# Fitting a minibinder to a bacterial sulfate transporter

The surface this binder covers pairs an exposed β-strand with a neighboring helix, mixing hydrophobic side chains with charged ones. It belongs to a sulfate transporter from Mycolicibacterium poriferae, and the sequence may represent just one domain.

Target sequence: MTDQAAPDVVTIRSRIRQARPPQLEMSVYRRHNAVVLTVRGELDASNTVHLASRILPFASTRHDLVLDLSSMTFVAAGGIQLLMAMAVRFRNESCPWALVTGPQLARVLRLTPHAAALPAVATVTEGISLTAEAGRQSRHIHVAG

Starting binder, 63 residues: MKKISAKEYAKALLKEIDKLEKDPKYKGAQFVAVYNPDDDGNVKELHVYNEDGELIKVVKFKA

All structures and binding effects here come from computation, and none has been tested at the bench. Each mutant is compared with the parent sequence, the best design so far. Substituted residues are always the binder's, and the residues they touch are the target's.

## The binder's helix, first strand and loop

Does A10L make the association less stable? Ala10 is in the helix, with no known contacts because the starting binder cannot be placed reliably.

Result: Yes, predicted stability falls. The mutant's position is uncertain too, so contacts offer no explanation.

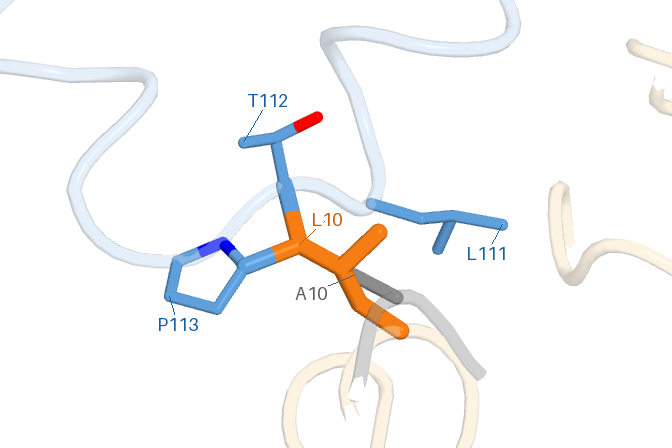
A10L near target Leu111, Thr112 and Pro113, with the old binder overlaid on the new pose; old side chains are gray, new ones orange and target residues blue. Only one of the repeated predictions is pictured each time, with dashes for its possible hydrogen bonds; the text counts only contacts that most of the models share.

Can I order Y35F without losing binding? It removes the hydroxyl from Tyr35, a loop residue with no established partners.

Result: Yes, modeled binding holds steady. The placement remains unresolved, and the parent stays.

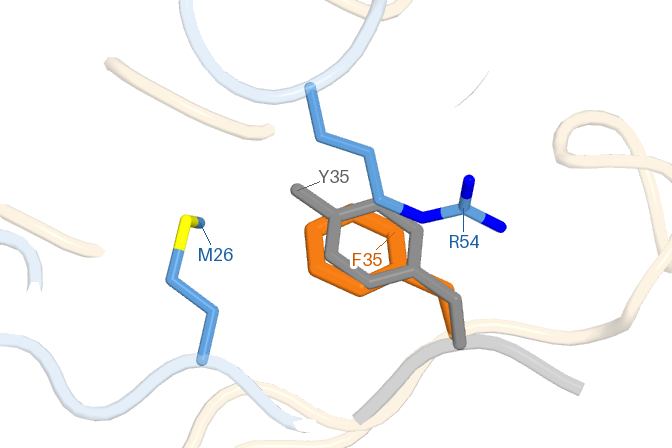
Y35F with target Met26 and Arg54.

What happens if I introduce L14F+V32Q? Leu14 is in the helix and Val32 in the first strand, neither with dependable contacts.

Result: Predicted binding decreases. Without a trustworthy complex, the cause is unclear.

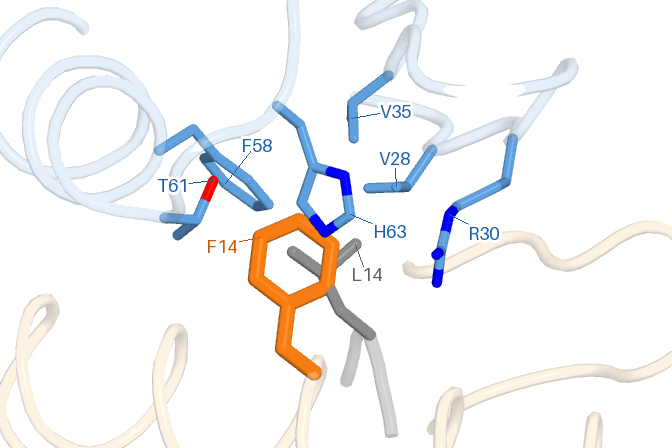
L14F with target Val28, Val35 and Phe58.

True or false: L13P+E21R favors binding. Both are helix positions whose partners are still unknown.

Result: False; it is expected to disfavor binding. Proline may disrupt the helix, but the docking stays uncertain and neither substitution is tested alone.

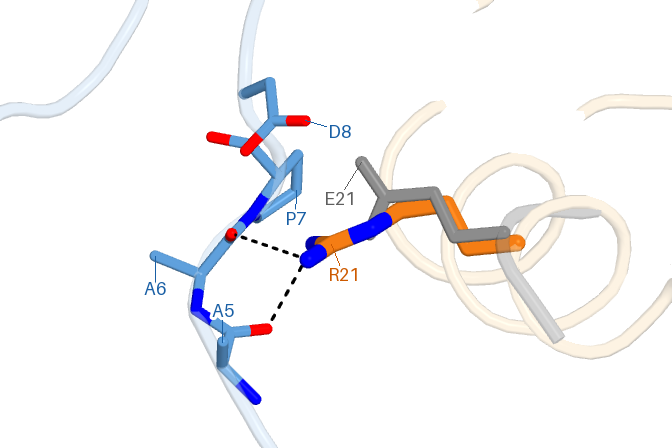
E21R with target Ala5, Ala6, Pro7 and Asp8.

Does A10V improve or worsen binding? It puts a branched side chain at the still unplaced Ala10.

Result: Neither; the prediction is neutral. No reliable binding mode emerges, and the starting sequence remains the parent.

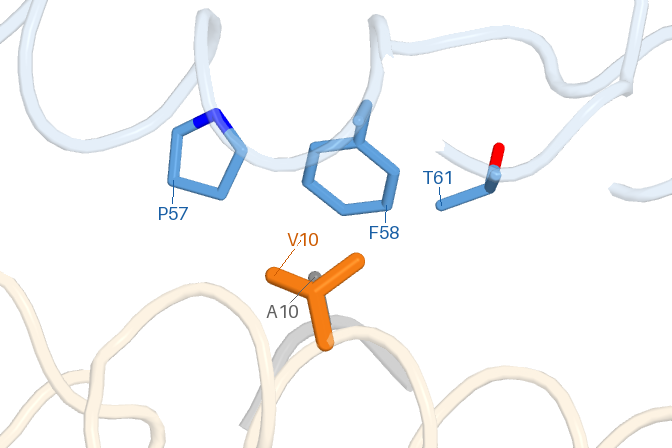
A10V with target Pro57, Phe58 and Thr61.

## Along the target's strand

Does Q30K+A33M destabilize the association? Gln30 and Ala33 lie in the first strand, without defined contacts.

Result: No, the modeled association becomes far more stable, and this is the new parent. Lys30 forms a salt bridge with Glu25 and rests against Ser27, although the like-charged Arg40 is nearby. Met33 pairs its backbone with Met26 while its side chain meets Met26, Val28 and Phe58. A charge pair and a hydrophobic anchor plausibly fix the strand in place, though their shares cannot be separated.

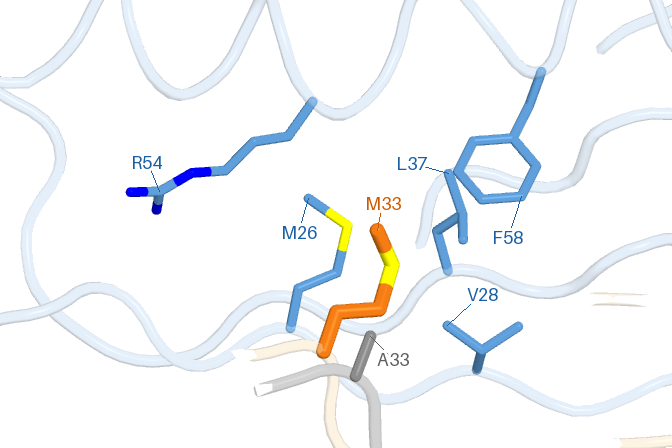
A33M with target Met26, Val28 and Phe58.

Is E21Q safe to order? Glu21, in the helix, only grazes Tyr29 and Arg30.

Result: Yes, predicted binding improves greatly, and the substitution is kept. Gln21 lies against Arg30 and hydrogen-bonds to its backbone. The binder shifts, bringing its Leu14 and Asp18 against Arg30 and its Asp40 against Ser53. The likely advantage is that an amide can donate a hydrogen bond, which a carboxylate cannot.

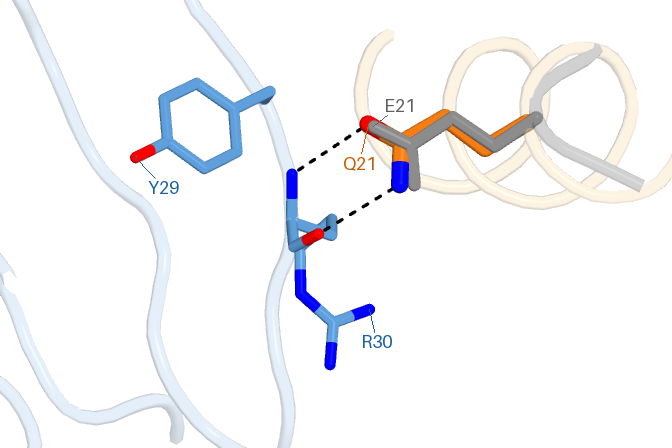
E21Q with target Tyr29 and Arg30.

What would M33Q+D40E do to binding? Met33 touches Met26, Val28 and Phe58. Asp40, in the loop, contacts Ser53, hydrogen-bonds to His50 and forms a salt bridge with Arg54.

Result: Computed binding decreases. Gln33 keeps the Met26 pairing and adds hydrogen bonds to Arg54, but leaves Val28 and Phe58. Glu40 finds no lasting partner as the binder moves. Either the lost hydrophobic contact or the detached loop could be responsible.

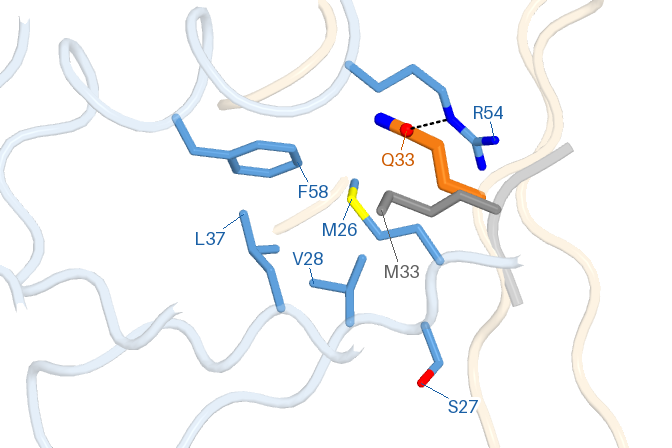
M33Q with target Met26, Val28, Arg54 and Phe58.

## Around the target's helix and strand

True or false: Y35W favors binding. Tyr35 leans on Arg54 from the loop.

Result: False; predicted binding is essentially unaffected, so the parent stays. Trp35 retains Arg54 and also reaches Met26, but the larger ring apparently adds little.

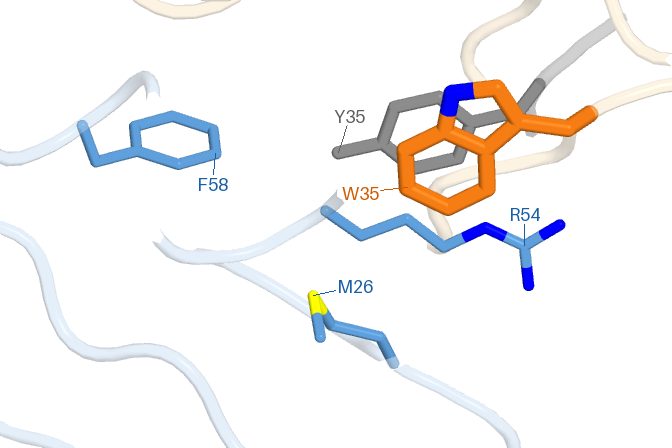
Y35W with target Met26, Arg54 and Phe58.

Does K11F+Q21L help or hurt? In the helix, Lys11 brushes Thr61, and Gln21 hydrogen-bonds to the Arg30 backbone.

Result: It hurts modeled binding badly. Phe11 settles against Thr61, but Leu21 scarcely reaches Arg30, and the contacts that binder Leu14, Asp18 and Asp40 gained with E21Q disappear. Leucine's inability to make the side-chain hydrogen bond is the likely cause, although Phe11 may contribute.

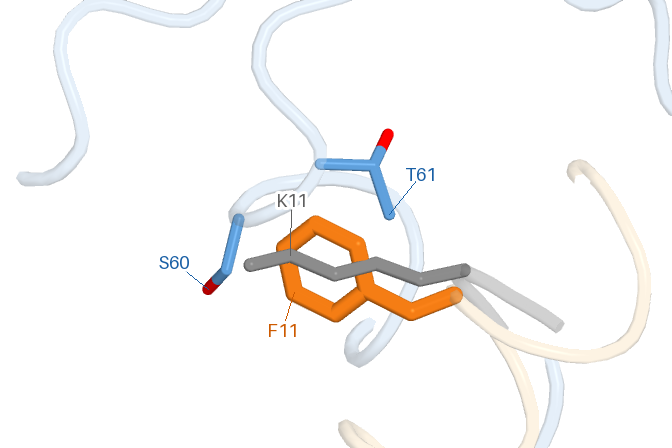
K11F with target Ser60 and Thr61.

Does I17V+F31L make the complex less stable? Ile17, in the helix, touches Val28 and Arg30. Phe31, in the strand, lies against Val28 and pairs with its backbone.

Result: No, predicted stability rises, and both substitutions carry forward. Val17 adds Tyr29 to its contacts, while Leu31 keeps only the backbone pairing. The binder repositions: its Gln21 reaches Tyr29 and its Met33 reaches Leu37, while its Leu14 and Asp18 stop pressing on Arg30. Smaller side chains may let it sit more snugly.

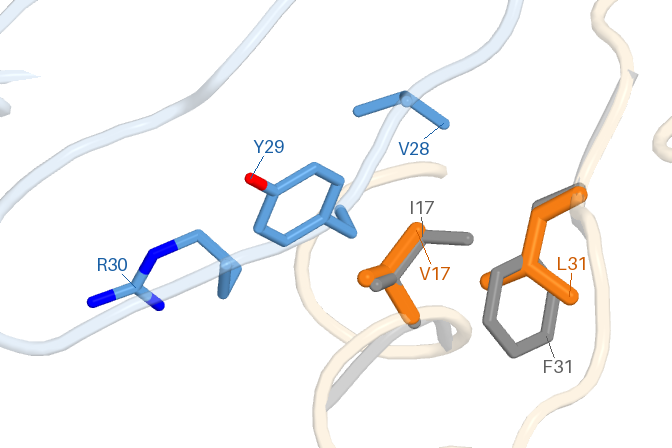
I17V and F31L with target Val28, Tyr29 and Arg30.

Can I order Y35A+D40H without losing binding? In the loop, Tyr35 rests on Arg54, while Asp40 now only skims Ser53.

Result: No, binding is expected to drop sharply. Neither new residue holds a contact, the binder shifts, and its Met33 loses Leu37. Since phenylalanine and tryptophan are tolerated at position 35, losing the ring is a reasonable suspect, but His40 cannot be excluded.

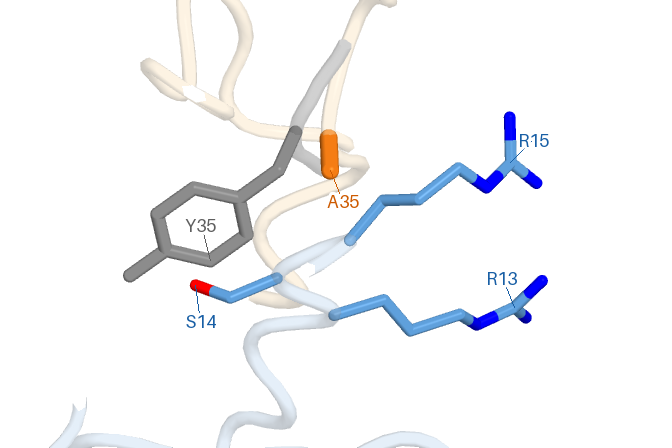
Y35A with target Arg13, Ser14 and Arg15.

What happens with K11N+L46I? Lys11 sits at the edge of Thr61, and Leu46, in the second strand, makes slight contact with Val28.

Result: Predicted binding decreases steeply. Asn11 still grazes Thr61, while Ile46 has no regular partner. The binder moves, its Val17 losing Tyr29, its Lys30 losing Ser27 and its Met33 losing Leu37. The substituted residues' own contacts hardly explain this, so they may matter by supporting the binder's shape.

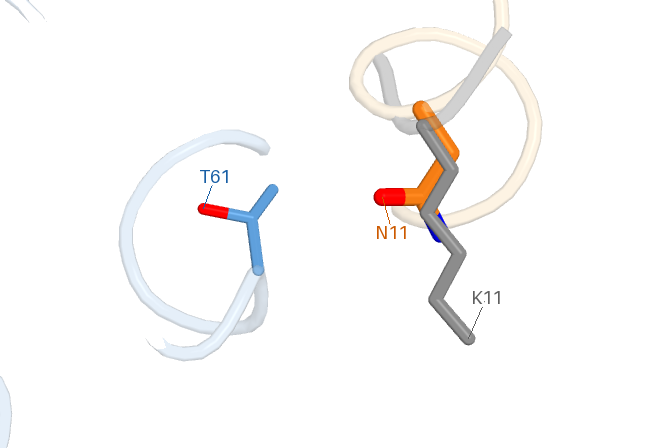
K11N with target Thr61.

True or false: A10P+K62Q favors binding. Ala10 now nestles against Pro57 and Phe58, while Lys62, in the third strand, has no consistent partner.

Result: False; computed binding is about the same, and the parent stays. Pro10 adds Thr61, and Gln62 remains unengaged. Gains and losses elsewhere may cancel: binder Tyr9 replaces Ala6 against Pro57, for example.

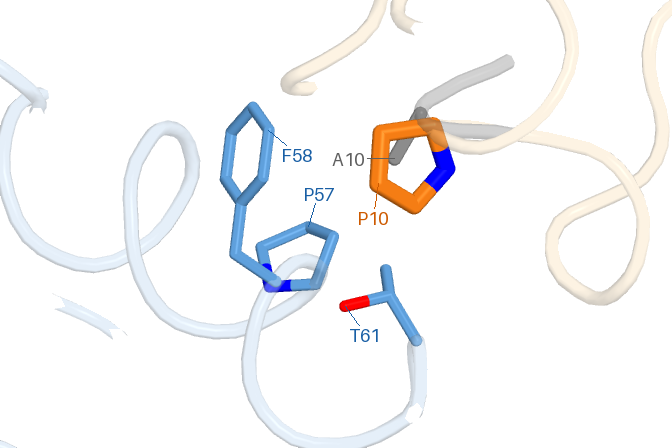
A10P with target Pro57, Phe58 and Thr61.

Does L13W+L31A improve or worsen binding? Leu13 contacts Phe58 from the helix, and Leu31 pairs with the Val28 backbone.

Result: It greatly worsens predicted binding, and the binder can no longer be placed reliably. Tryptophan could crowd the interface, or alanine could leave the strand poorly supported.

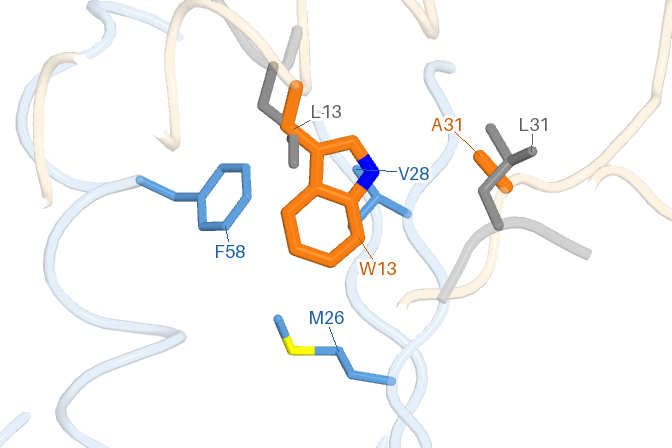
L13W and L31A with target Met26, Val28 and Phe58.

## The edges of the interface

Does K60M make the association less stable? Lys60, in the third strand, has no persistent target contact.

Result: No, the modeled association becomes more stable, and this mutant becomes the parent. The binder shifts, and Met60 lightly touches Asp8. So faint a contact does not explain the gain.

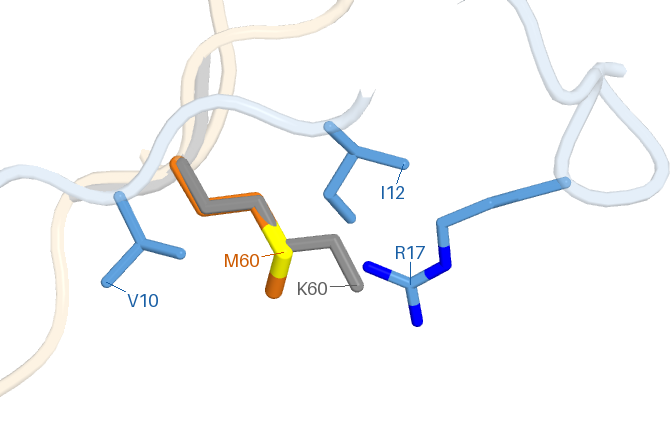
K60M with target Val10, Ile12 and Arg17.

Can I order E16I+K30R without a binding penalty? Glu16, in the helix, stays clear of the target. Lys30 bridges to Glu25 and touches Ser27, close to Arg40.

Result: No, predicted binding drops. Ile16 makes no steady contact, and the binder's new Arg30 loses Glu25 and Ser27 while remaining near the positive Arg40. The complex shifts, and binder Val17 leaves target Arg30. Keeping the repulsion without the salt bridge probably hurts, though Ile16 is not tested separately.

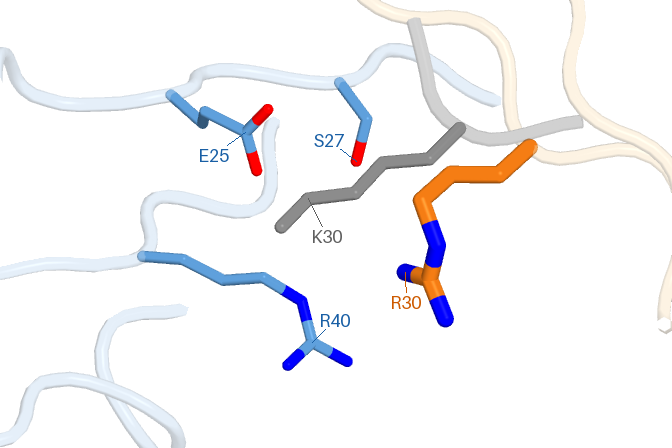
K30R with target Glu25, Ser27 and Arg40.

## What this surface asks of a binder

The best design carries I17V+E21Q+Q30K+F31L+A33M+K60M. It has a confidently modeled interface and is predicted to bind far better than the start.

Final binder: MKKISAKEYAKALLKEVDKLQKDPKYKGAKLVMVYNPDDDGNVKELHVYNEDGELIKVVMFKA

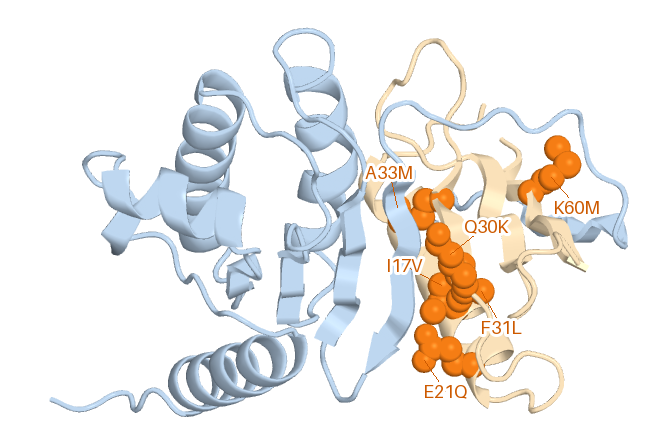
The final complex, with the target pale blue, the binder pale orange and side chains that differ from the start shown as orange spheres.

The predictions favor a binder strand that pairs with target Met26 and Val28 through positions 33 and 31. On that strand, they favor a lysine at 30 facing Glu25, a leucine at 31, and a methionine at 33 reaching Met26, Val28, Leu37 and Phe58.

In the binder's helix, Ala10, Leu13 and Leu14 cover target Phe58, and a compact Val17 sits over Val28, Tyr29 and Arg30. The best-supported single choice is glutamine at 21, hydrogen-bonded to the backbone of target Arg30, whose side chain forms a salt bridge with binder Asp18. The models also favor an aromatic ring at 35 against Arg54 and, for unclear reasons, methionine at 60.

Avoid returning to glutamate at 21. Be wary too of leucine at 21, arginine at 30, glutamine at 33, alanine at 31 or 35, and proline or tryptophan at 13, remembering that each is predicted to lose ground only as half of a pair.